Scientist: The surface this antibody Fv covers spans helices, a strand and loops of a bacterial YCII-related domain-containing protein.

The target is: MYILNISYSQAPAAVQPYIPSHGAWVKQHIDDGSFLFAGPKKSGLGGMILASAMPKPALLALLAGDSYVQADVADYQIAEFDCKIAARTLESLLSAA

The starting Fv is: VH: QVQLQESGPGLVKPSETLSLTCTVSGFSDEILRIHWVRQAPGKGLEWLGVIHLATYTRYNTPFTSRLTISVDTSKNQFSLKLSSVTAADTAVYYCARPSPPGKIHWGQGTLVTVSS VL: EIVLTQSPDFQSVTPKEKVTITCRASQSVSKNLHWYQQKPDQSPKLLIKHASELLSGIPSRFSGSGSGTDFTLTINSLEAEDAATYYCQQTNTLPRTFGQGTKLEIK

In silico complex, binder last:
């Protein structure tokens, strides 16, 4: 699984035109199961996404469709991890046998 | 300590391909975005292009047919190839990495001369 | 593409004087205008990001202002070490573009 930490690389006004298309892209991938949840950072200068397990090249290709990447207005930091322990309501995130 | 280092042949013949490498060291994070910029002798700075996420590239309009920017993630090396060079492509070439929050790291630059 | 026009192209200045450099964009770049300093045989050094945000370690005599199409870099009391070429850069719209540069020399 992946934690995606998005930080704006431009002033917020430059990001503003891309917020609708970015939001639609995030929702598309929540709907198809690639992303599990997402939200804005409390700083107002980016967002966080939890992405499902997938090969890293597939993740990078998926992220290239983000309008923030295409307009060069944000940076991604990517942390890959295994979900080994989960709350009862999130046990579906553990590997299935 | 963070370092970006450009390297290349220094001299390239007209009509051949200019090839440069940017090696990035001293970062603890995966390097996801690199920009290339050049500067002809006595002239200003010219943005060439960007590679982001190893898969997304964007080139400045005059270079779209001649420029390729790529990365070898196993070696943490970014590459620039510029085909069909002329004397107008003589310049110091820089790689640069943006770092949040709003910092940027530049390489020292490498001079490439295009001459017969 | 967005063209950035700097003024002046060259200025010979006396230490301690106030220096003003302007950058005019061919269309609005909001606050996505940045100022670089470049000394001979050195890489560009970012001084000010987003029109007015001074980077850590840059002397407080440097300041920036503006939004939209008209931007100013000011050096309030020029020092000899400030002799360099100064570039504005916009990052609002790809391709990223630079101004033609302003060379400051010490008189």
């Amino acid at each position: 699984m992946y934690i995606l930490n998005i930080s704006y690389s431009q002033a917020p006004a430059a990001v503003q035109p891309y917020i609708p298309s970015h939001g639609a892209w995030v929702k598309q991938h929540i709907d198809d199961g690639s992303f599990l949840f997402a939200g804005p950072k409390k700083s107002g200068l980016g967002g966080m996404i939890l992405a499902s397990a997938m090969p890293k090249p597939a993740l990078l290709a998926l992220l290239a469709g983000d309008s923030y990447v295409q307009a060069d207005v944000a940076d991604y930091q990517i942390a890959e991890f295994d979900c080994k322990i989960a709350a009862r309501t999130l046990e579906s995130l553990l590997s299935a046998a | 300590q963070v370092q970006l280092q450009e390297s290349g042949p220094g001299l390239v013949k007209p009509s051949e391909t200019l090839s440069l490498t940017c090696t990035v060291s001293g970062f603890s994070d995966e390097i996801l975005r690199i920009h290339w910029v050049r500067q002809a002798p006595g002239k200003g700075l010219e943005w060439l292009g960007v590679i982001h996420l190893a898969t997304y590239t964007r080139y400045n309009t005059p270079f779209t047919s001649r420029l390729t920017i790529s990365v070898d993630t196993s070696k943490n090396q970014f590459s620039l190839k510029l085909s069909s060079v002329t004397a107008a492509d003589t310049a110091v070439y820089y790689c640069a990495r943006p770092s949040p929050p709003g910092k940027i790291h530049w390489g020292q630059g490498t001079l490439v001369t295009v001459s017969s | 593409e967005i063209v950035l026009t700097q003024s002046p192209d060259f200025q010979s200045v006396t230490p301690k004087e106030k220096v003003t450099i302007t950058c005019r964009a061919s269309q609005s770049v909001s606050k996505n205008l940045h100022w670089y300093q470049q000394k001979p045989d050195q890489s560009p050094k970012l001084l000010i990001k987003h029109a007015s945000e001074l980077l850590s370690g840059i002397p407080s005599r440097f300041s920036g202002s503006g939004s939209g199409t008209d931007f100013t870099l000011t050096i309030n009391s020029l020092e000899a070490e400030d002799a360099a070429t100064y570039y504005c850069q916009q990052t609002n719209t790809l391709p990223r573009t630079f101004g033609q540069g302003t060379k400051l020399e010490i008189k």

Colleague: Every structure and outcome here is a computational prediction, with no experimental measurement behind it. Numbering runs sequentially along each chain, without an antibody scheme. Binder residues carry VH or VL, and the others belong to the target.

Scientist: Take VH R58N with VL S30V. The old residues only graze target Q70 and A13, respectively. Does this mutant hurt or help binding?

Colleague: Neither, as predicted, so the start remains the running best. VL V30 still grazes A13, and VH N58 has no lasting contact. Both positions seem peripheral in this design.

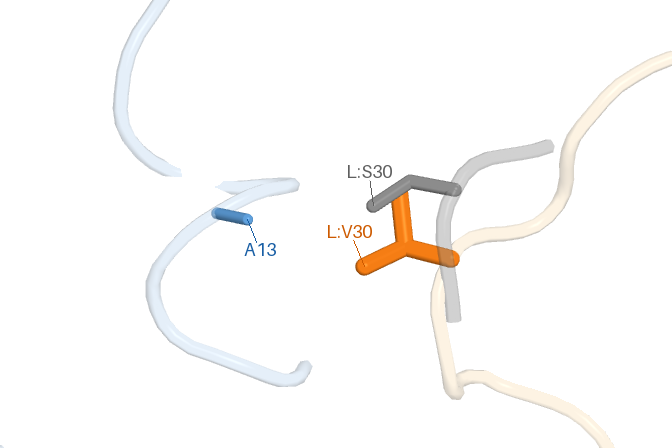
VL S30V beside target A13, with the old side chain gray, the new one orange and the target blue. These views use one predicted model apiece and draw its polar contacts as dashes; the text follows the consensus of the predictions, so the two can differ.

Scientist: VH E30 forms a salt bridge with target K56. What happens if we go with VH E30Y?

Colleague: Predicted binding gets weaker. The mutant can't be placed reliably, so its contacts are unknown, but a neutral tyrosine presumably gives up the attraction to lysine.

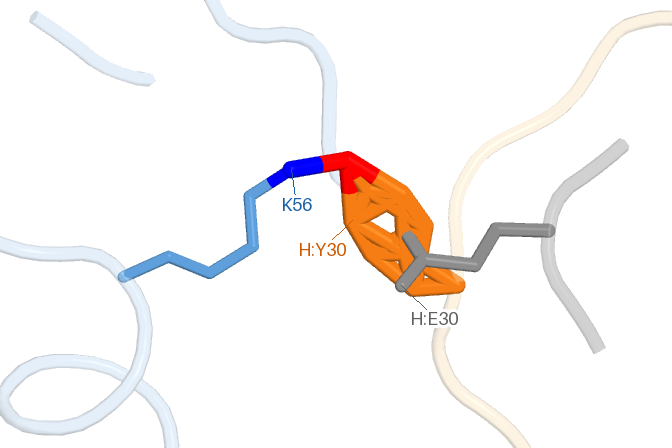
VH E30Y beside target K56.

Scientist: Now combine VH E30D, at that salt bridge, with VL N32S and VL L94K. VL N32 touches target Q10 and hydrogen-bonds to the A11 backbone, while VL L94 rests against D72. Gain or loss?

Colleague: A predicted loss, with no dependable pose. Aspartate keeps the charge with less reach, and lysine replaces a hydrophobic contact, but no single swap can take the blame.

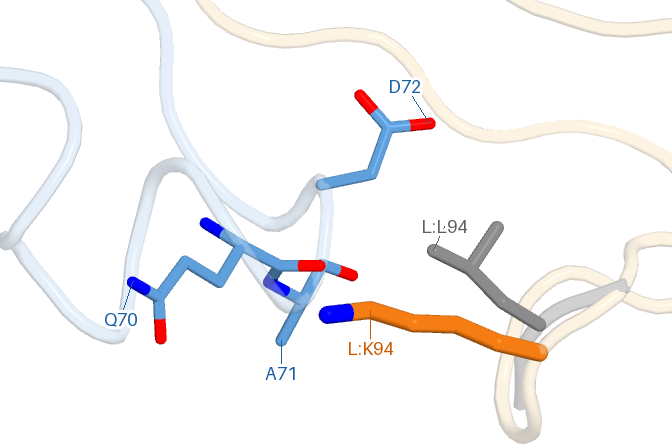
VL L94K laid onto the earlier design's pose, near target Q70, A71 and D72.

Scientist: Does VL L94Y alone, replacing that leucine against target D72, reduce binding?

Colleague: Yes, predicted binding drops sharply. The placement is uncertain, though a bulky ring may fit poorly beside this target loop.

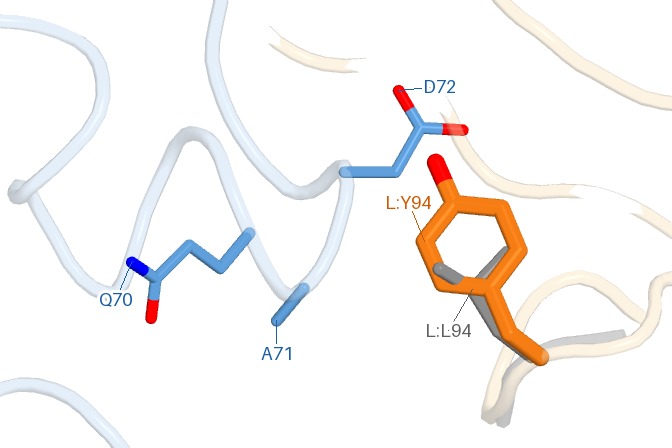
VL L94Y laid onto the earlier design's pose, near target Q70, A71 and D72.

Scientist: Consider VH E30Y, VH L32M and VH R33Y. The old residues respectively pair with target K56, lie against Y76 and I78, and form salt bridges with D72 and D75. Is recognition compromised?

Colleague: Yes, severely in the prediction, and no clear pose emerges. Removing the charged partners of K56, D72 and D75 is a likely cause, though the swaps' shares are unknown.

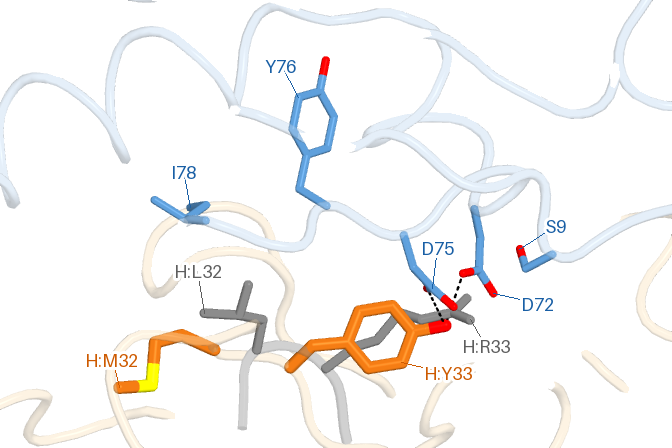
VH R33Y and VH L32M with target S9, D72, D75, Y76 and I78.

Scientist: VH H52 sits against target V69. Describe the change in predicted affinity from VH H52E.

Colleague: Predicted affinity falls steeply. There is no trustworthy structure to inspect, but a negative charge probably sits badly beside hydrophobic V69 and acidic D72.

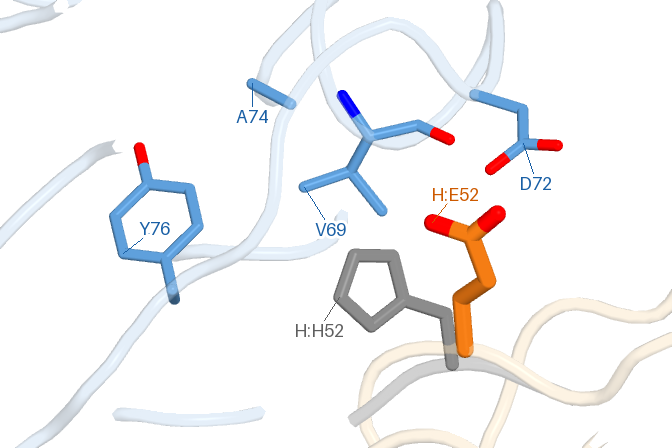
VH H52E with target V69, D72, A74 and Y76.

Scientist: Next come VH L53F, VH T55V and VL R96W. VH L53 nestles among target L60, L63, V69 and Y76, VH T55 touches L60, and VL R96 forms a salt bridge with D72. Do they hurt or help?

Colleague: They help predicted binding greatly, and all three enter the running best. VH F53 meets the same hydrophobic patch, perhaps filling it better. VH V55 skims L60, A61 and A64, and VL W96 only brushes D72.

Although that salt bridge goes, D72 gains a hydrogen bond from VH H35 and, at its backbone, from VH R33. VH H52 gains one to the V69 backbone, while VH Y56 loses its V69 contact and its bond to the Q70 backbone. The credit belongs to the swaps as a set.

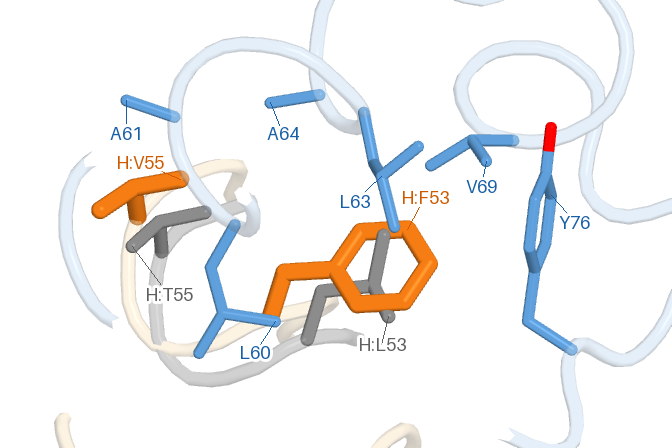
VH L53F and VH T55V with target L60, A61, L63, A64, V69 and Y76.

Scientist: On that design, VH H52 touches target V69 and D72, hydrogen-bonding to both, and VH E30 still pairs with K56. What happens with VH E30Y plus VH H52K?

Colleague: Modelled binding gets much weaker, with no settled pose. VH E30Y is already unfavorable alone on the starting design, and flexible lysine may not reproduce the hydrogen-bond geometry of the histidine ring.

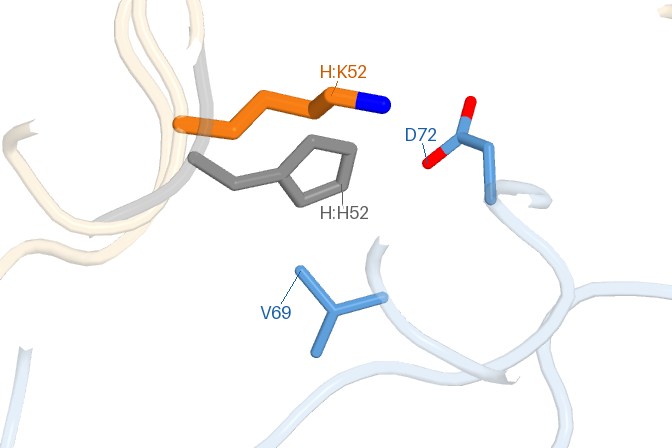
VH H52K beside target V69 and D72.

Scientist: VH A54, in CDR-H2, has no lasting target contact. Is VH A54G a gain or a loss?

Colleague: A predicted gain, so it joins the running best. Glycine makes no lasting contact either, so contacts don't explain it. Its backbone freedom might help the loop seat neighboring VH F53.

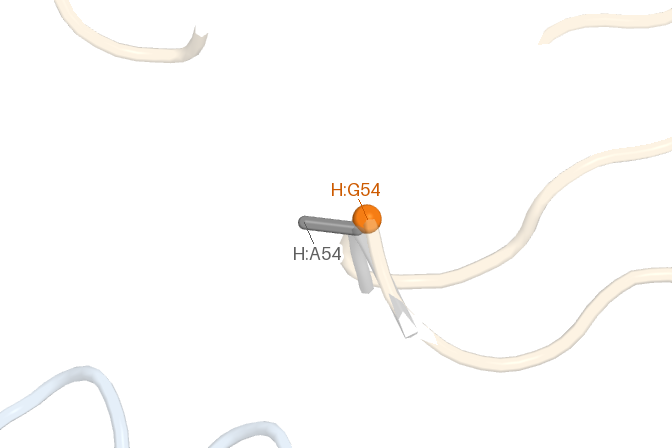
VH A54G, with no target residue close enough to draw.

Scientist: Pair VH I104V with VL N32S. VH I104, in CDR-H3, has no regular target partner, while VL N32 touches target Q10 and A11 and bonds to the A11 backbone. Does this reduce binding?

Colleague: No, it increases predicted binding, and both swaps carry forward. VL S32 keeps the A11 bond and adds one to Q10, VH V104 still has no partner, and VH R33 loses its bond to the D72 backbone. A small hydroxyl side chain may suit the Q10 loop, but neither swap is isolated, and VL N32S also appears in an earlier losing mutant.

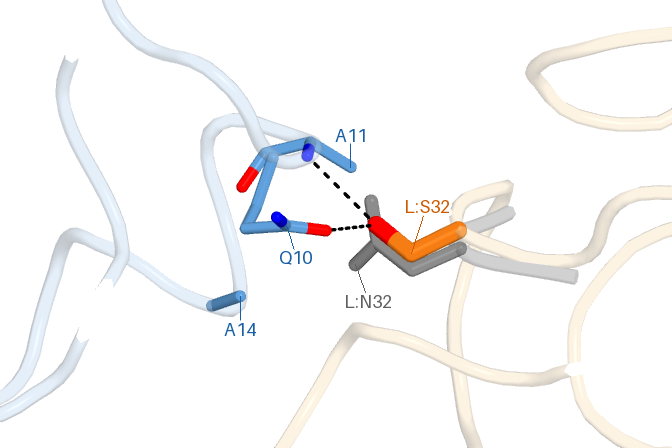
VL N32S with target Q10, A11 and A14.

Scientist: In CDR-L3, VL N92 brushes target Q10 and A14, and VL L94 rests against D72. Does VL N92K with VL L94F compromise recognition?

Colleague: Yes, predicted recognition suffers badly. VL K92 finds no stable partner, and VL F94 lies against A71 instead. VL H50, VL T91 and VL W96 gain contacts, but VL S32 loses its bond to the A11 backbone. The larger ring may shift how VL sits.

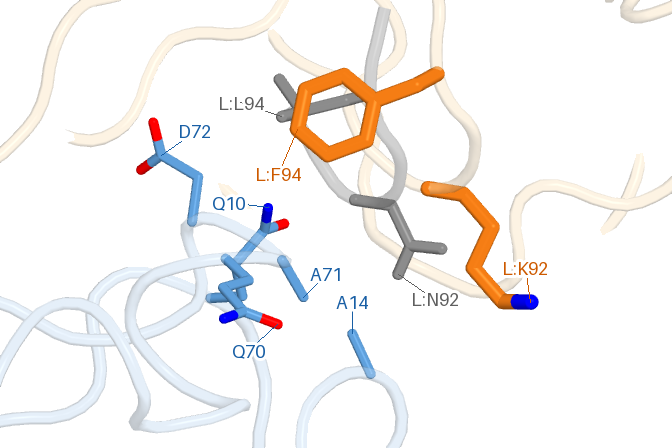
VL L94F and VL N92K with target Q10, A14, Q70, A71 and D72.

Scientist: VH H35 hydrogen-bonds to target D72, and VH Y56 lies against A64 and Q70. How does predicted affinity change with VH H35G and VH Y56R?

Colleague: Predicted affinity falls a long way, and the pose is unresolved. Glycine has no side chain to offer D72, and arginine may cover the helix less well than tyrosine. Either or both could be responsible.

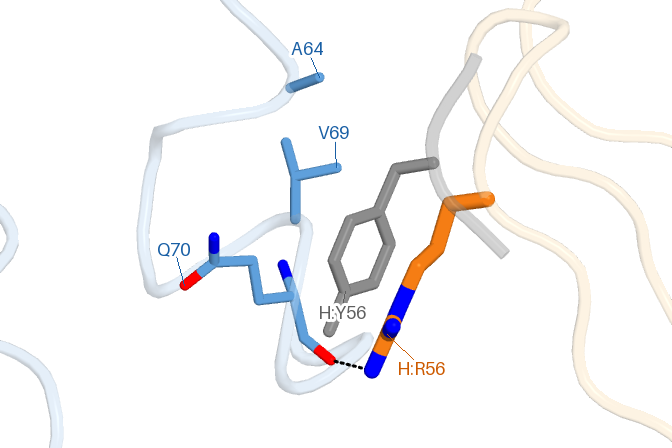
VH Y56R with target A64, V69 and Q70.

Scientist: In the running best, VH R58 hydrogen-bonds to the target Q70 backbone. Does VH R58K, together with VL L94F at the D72 contact, hurt or help?

Colleague: It hurts predicted binding greatly. VH K58 loses its hold, though VH Y56 picks up a Q70 backbone bond. VL F94 touches A71 and D72, and VL T91 and VL W96 gain contacts, but the backbone bonds from VH H52 to V69 and VL S32 to A11 disappear. That suggests a disturbance across both chains.

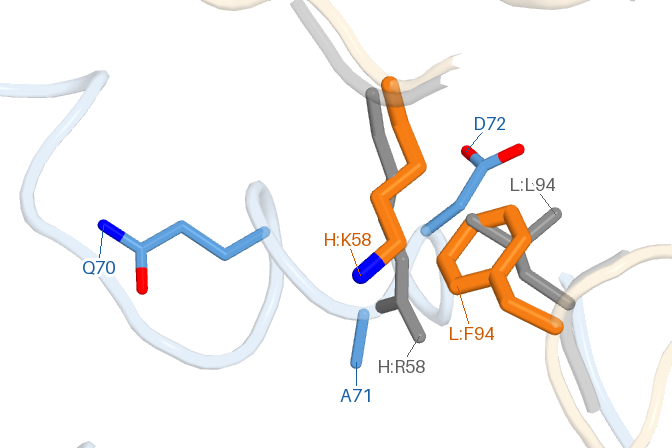
VL L94F and VH R58K with target Q70, A71 and D72.

Scientist: What happens with just VL L94F, replacing the leucine against target D72?

Colleague: Computed binding gets far weaker, so this swap suffices for a large loss. The ring touches A71 and D72, the VL T91 backbone bonds to Q10, and VL W96 presses against D72, yet VL S32 again loses its A11 bond. Given the tyrosine result too, I infer that an aromatic ring is too bulky here, despite the added contacts.

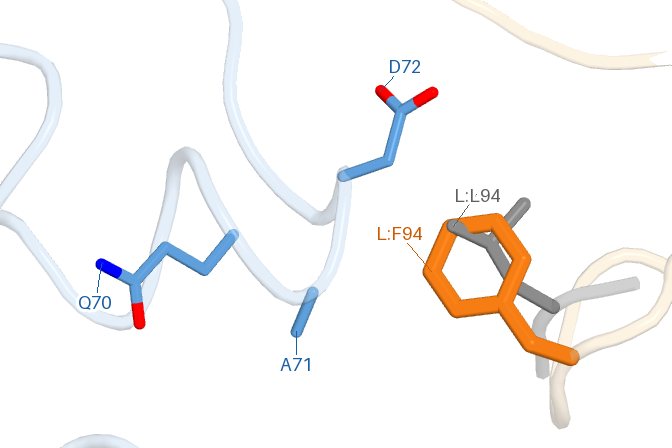
VL L94F with target Q70, A71 and D72.

Scientist: Take VH R33Y, VH H35D and VH P100E. The arginine pairs with target D72 and D75, the histidine bonds to D72, and the proline lies against D75. Gain or loss?

Colleague: A large predicted loss, without a credible pose. Together the swaps remove a positive charge and add two negative ones facing the target's aspartates, so repulsion is a plausible cause.

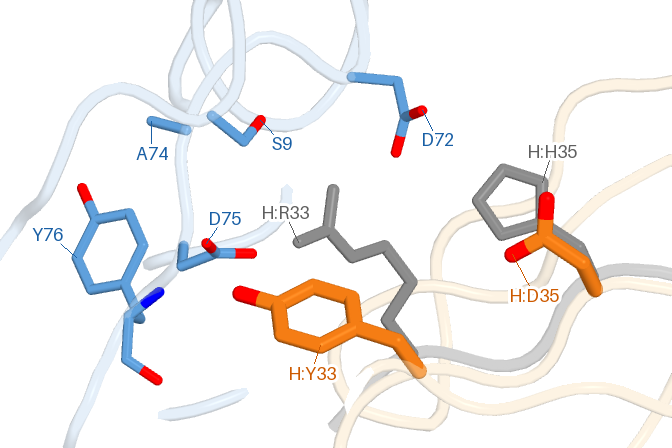
VH R33Y and VH H35D laid onto the earlier design's pose, near target S9, D72, A74, D75 and Y76.

Scientist: Now take VH R58E, VL N92T and VL L94F. The old residues respectively bond to the target Q70 backbone, skim Q10 and A14, and rest against D72. Does this reduce binding?

Colleague: Yes, modelled binding is much reduced, and the new contacts can't be read reliably. VL L94F could account for that by itself, so we learn little about its companions.

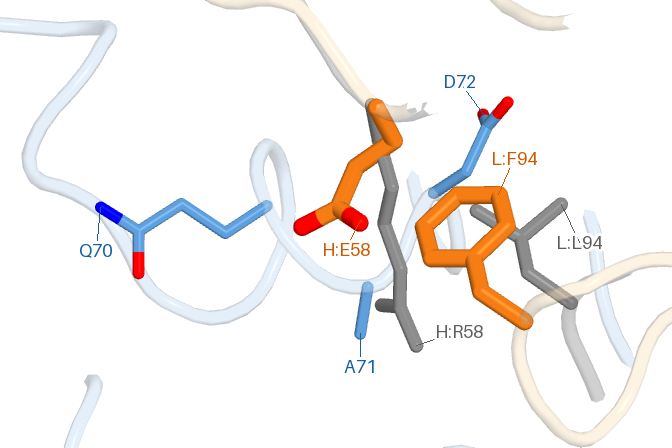
VL L94F and VH R58E with target Q70, A71 and D72.

Scientist: VH P101 has no persistent target contact. Does VH P101G compromise recognition when combined with VL N92K, at the faint Q10 and A14 contacts, and VL L94F, at D72?

Colleague: Yes, predicted recognition is heavily compromised. VL K92 meets A14, VL F94 meets A71, and VH G101 still lacks a partner. VL T91 and VL W96 gain contacts as before, but VL S32 loses its A11 bond and VH P100 leaves D75. Glycine may loosen CDR-H3, though phenylalanine is again a sufficient explanation.

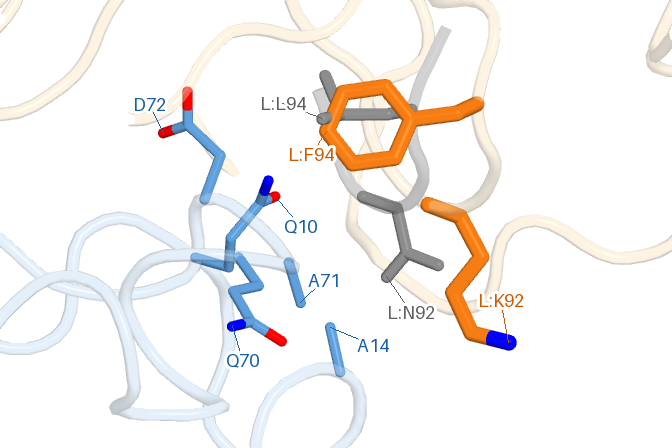
VL L94F and VL N92K with target Q10, A14, Q70, A71 and D72.

Scientist: VH L32 lies against Y76 and I78 on the target's strand. Describe the change in predicted affinity from VH L32I.

Colleague: Predicted affinity falls. Isoleucine only grazes Y76 and loses I78, although VH R33 gains a bond to the A74 backbone. Branching closer to the backbone probably gives it a poorer shape for reaching across this patch.

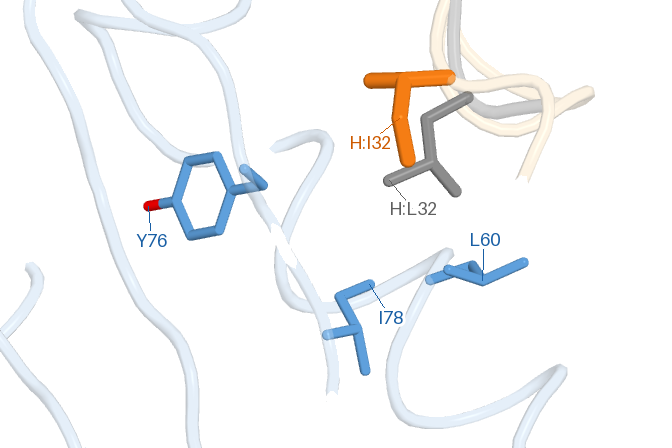
VH L32I with target L60, Y76 and I78.

Scientist: Which design is best overall?

Colleague: The one carrying VH L53F, VH A54G, VH T55V, VH I104V, VL N32S and VL R96W. It is predicted to bind far better than the start, and its interface is modelled with confidence.

Its sequence is: VH: QVQLQESGPGLVKPSETLSLTCTVSGFSDEILRIHWVRQAPGKGLEWLGVIHFGVYTRYNTPFTSRLTISVDTSKNQFSLKLSSVTAADTAVYYCARPSPPGKVHWGQGTLVTVSS VL: EIVLTQSPDFQSVTPKEKVTITCRASQSVSKSLHWYQQKPDQSPKLLIKHASELLSGIPSRFSGSGSGTDFTLTINSLEAEDAATYYCQQTNTLPWTFGQGTKLEIK

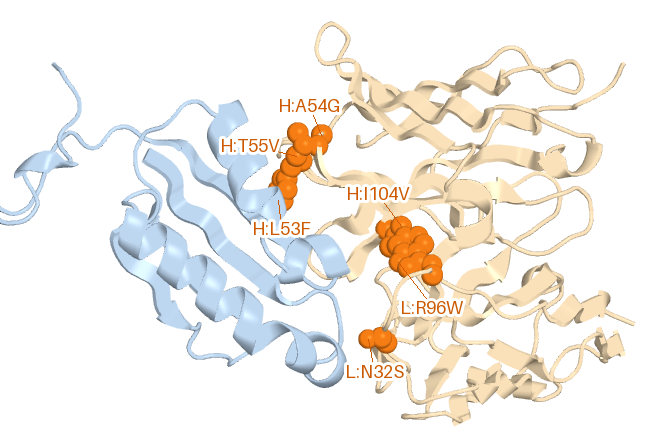
The whole final complex, with the target pale blue, the binder pale orange and side chains that differ from the start as orange spheres.

Scientist: So what does this target want from a binder?

Colleague: The predictions favor positive charge and hydrogen-bond donors around its acidic pair: VH R33 for D72 and D75, with VH H35 and VH H52 also bonding to D72, and VH P100 resting against D75. Beside that, they favor well-shaped hydrophobic side chains, with VH F53 against L60, L63, V69 and Y76, and VH L32 against Y76 and I78.

Around the edge, the favored design keeps acidic VH E30 for K56, aromatic VH Y56 and the donor VH R58 at Q70, and leucine at VL 94. Small polar VL S32 and VL T91 bond to the Q10 loop, and glycine is preferred to alanine at VH 54. Several of these choices, including VH F53 and VL S32, have support only in combination, and VL T91 is never varied.

The predictions argue against aromatic rings at VL 94, tyrosine at VH 30, isoleucine at VH 32, and acidic side chains facing D72 and D75.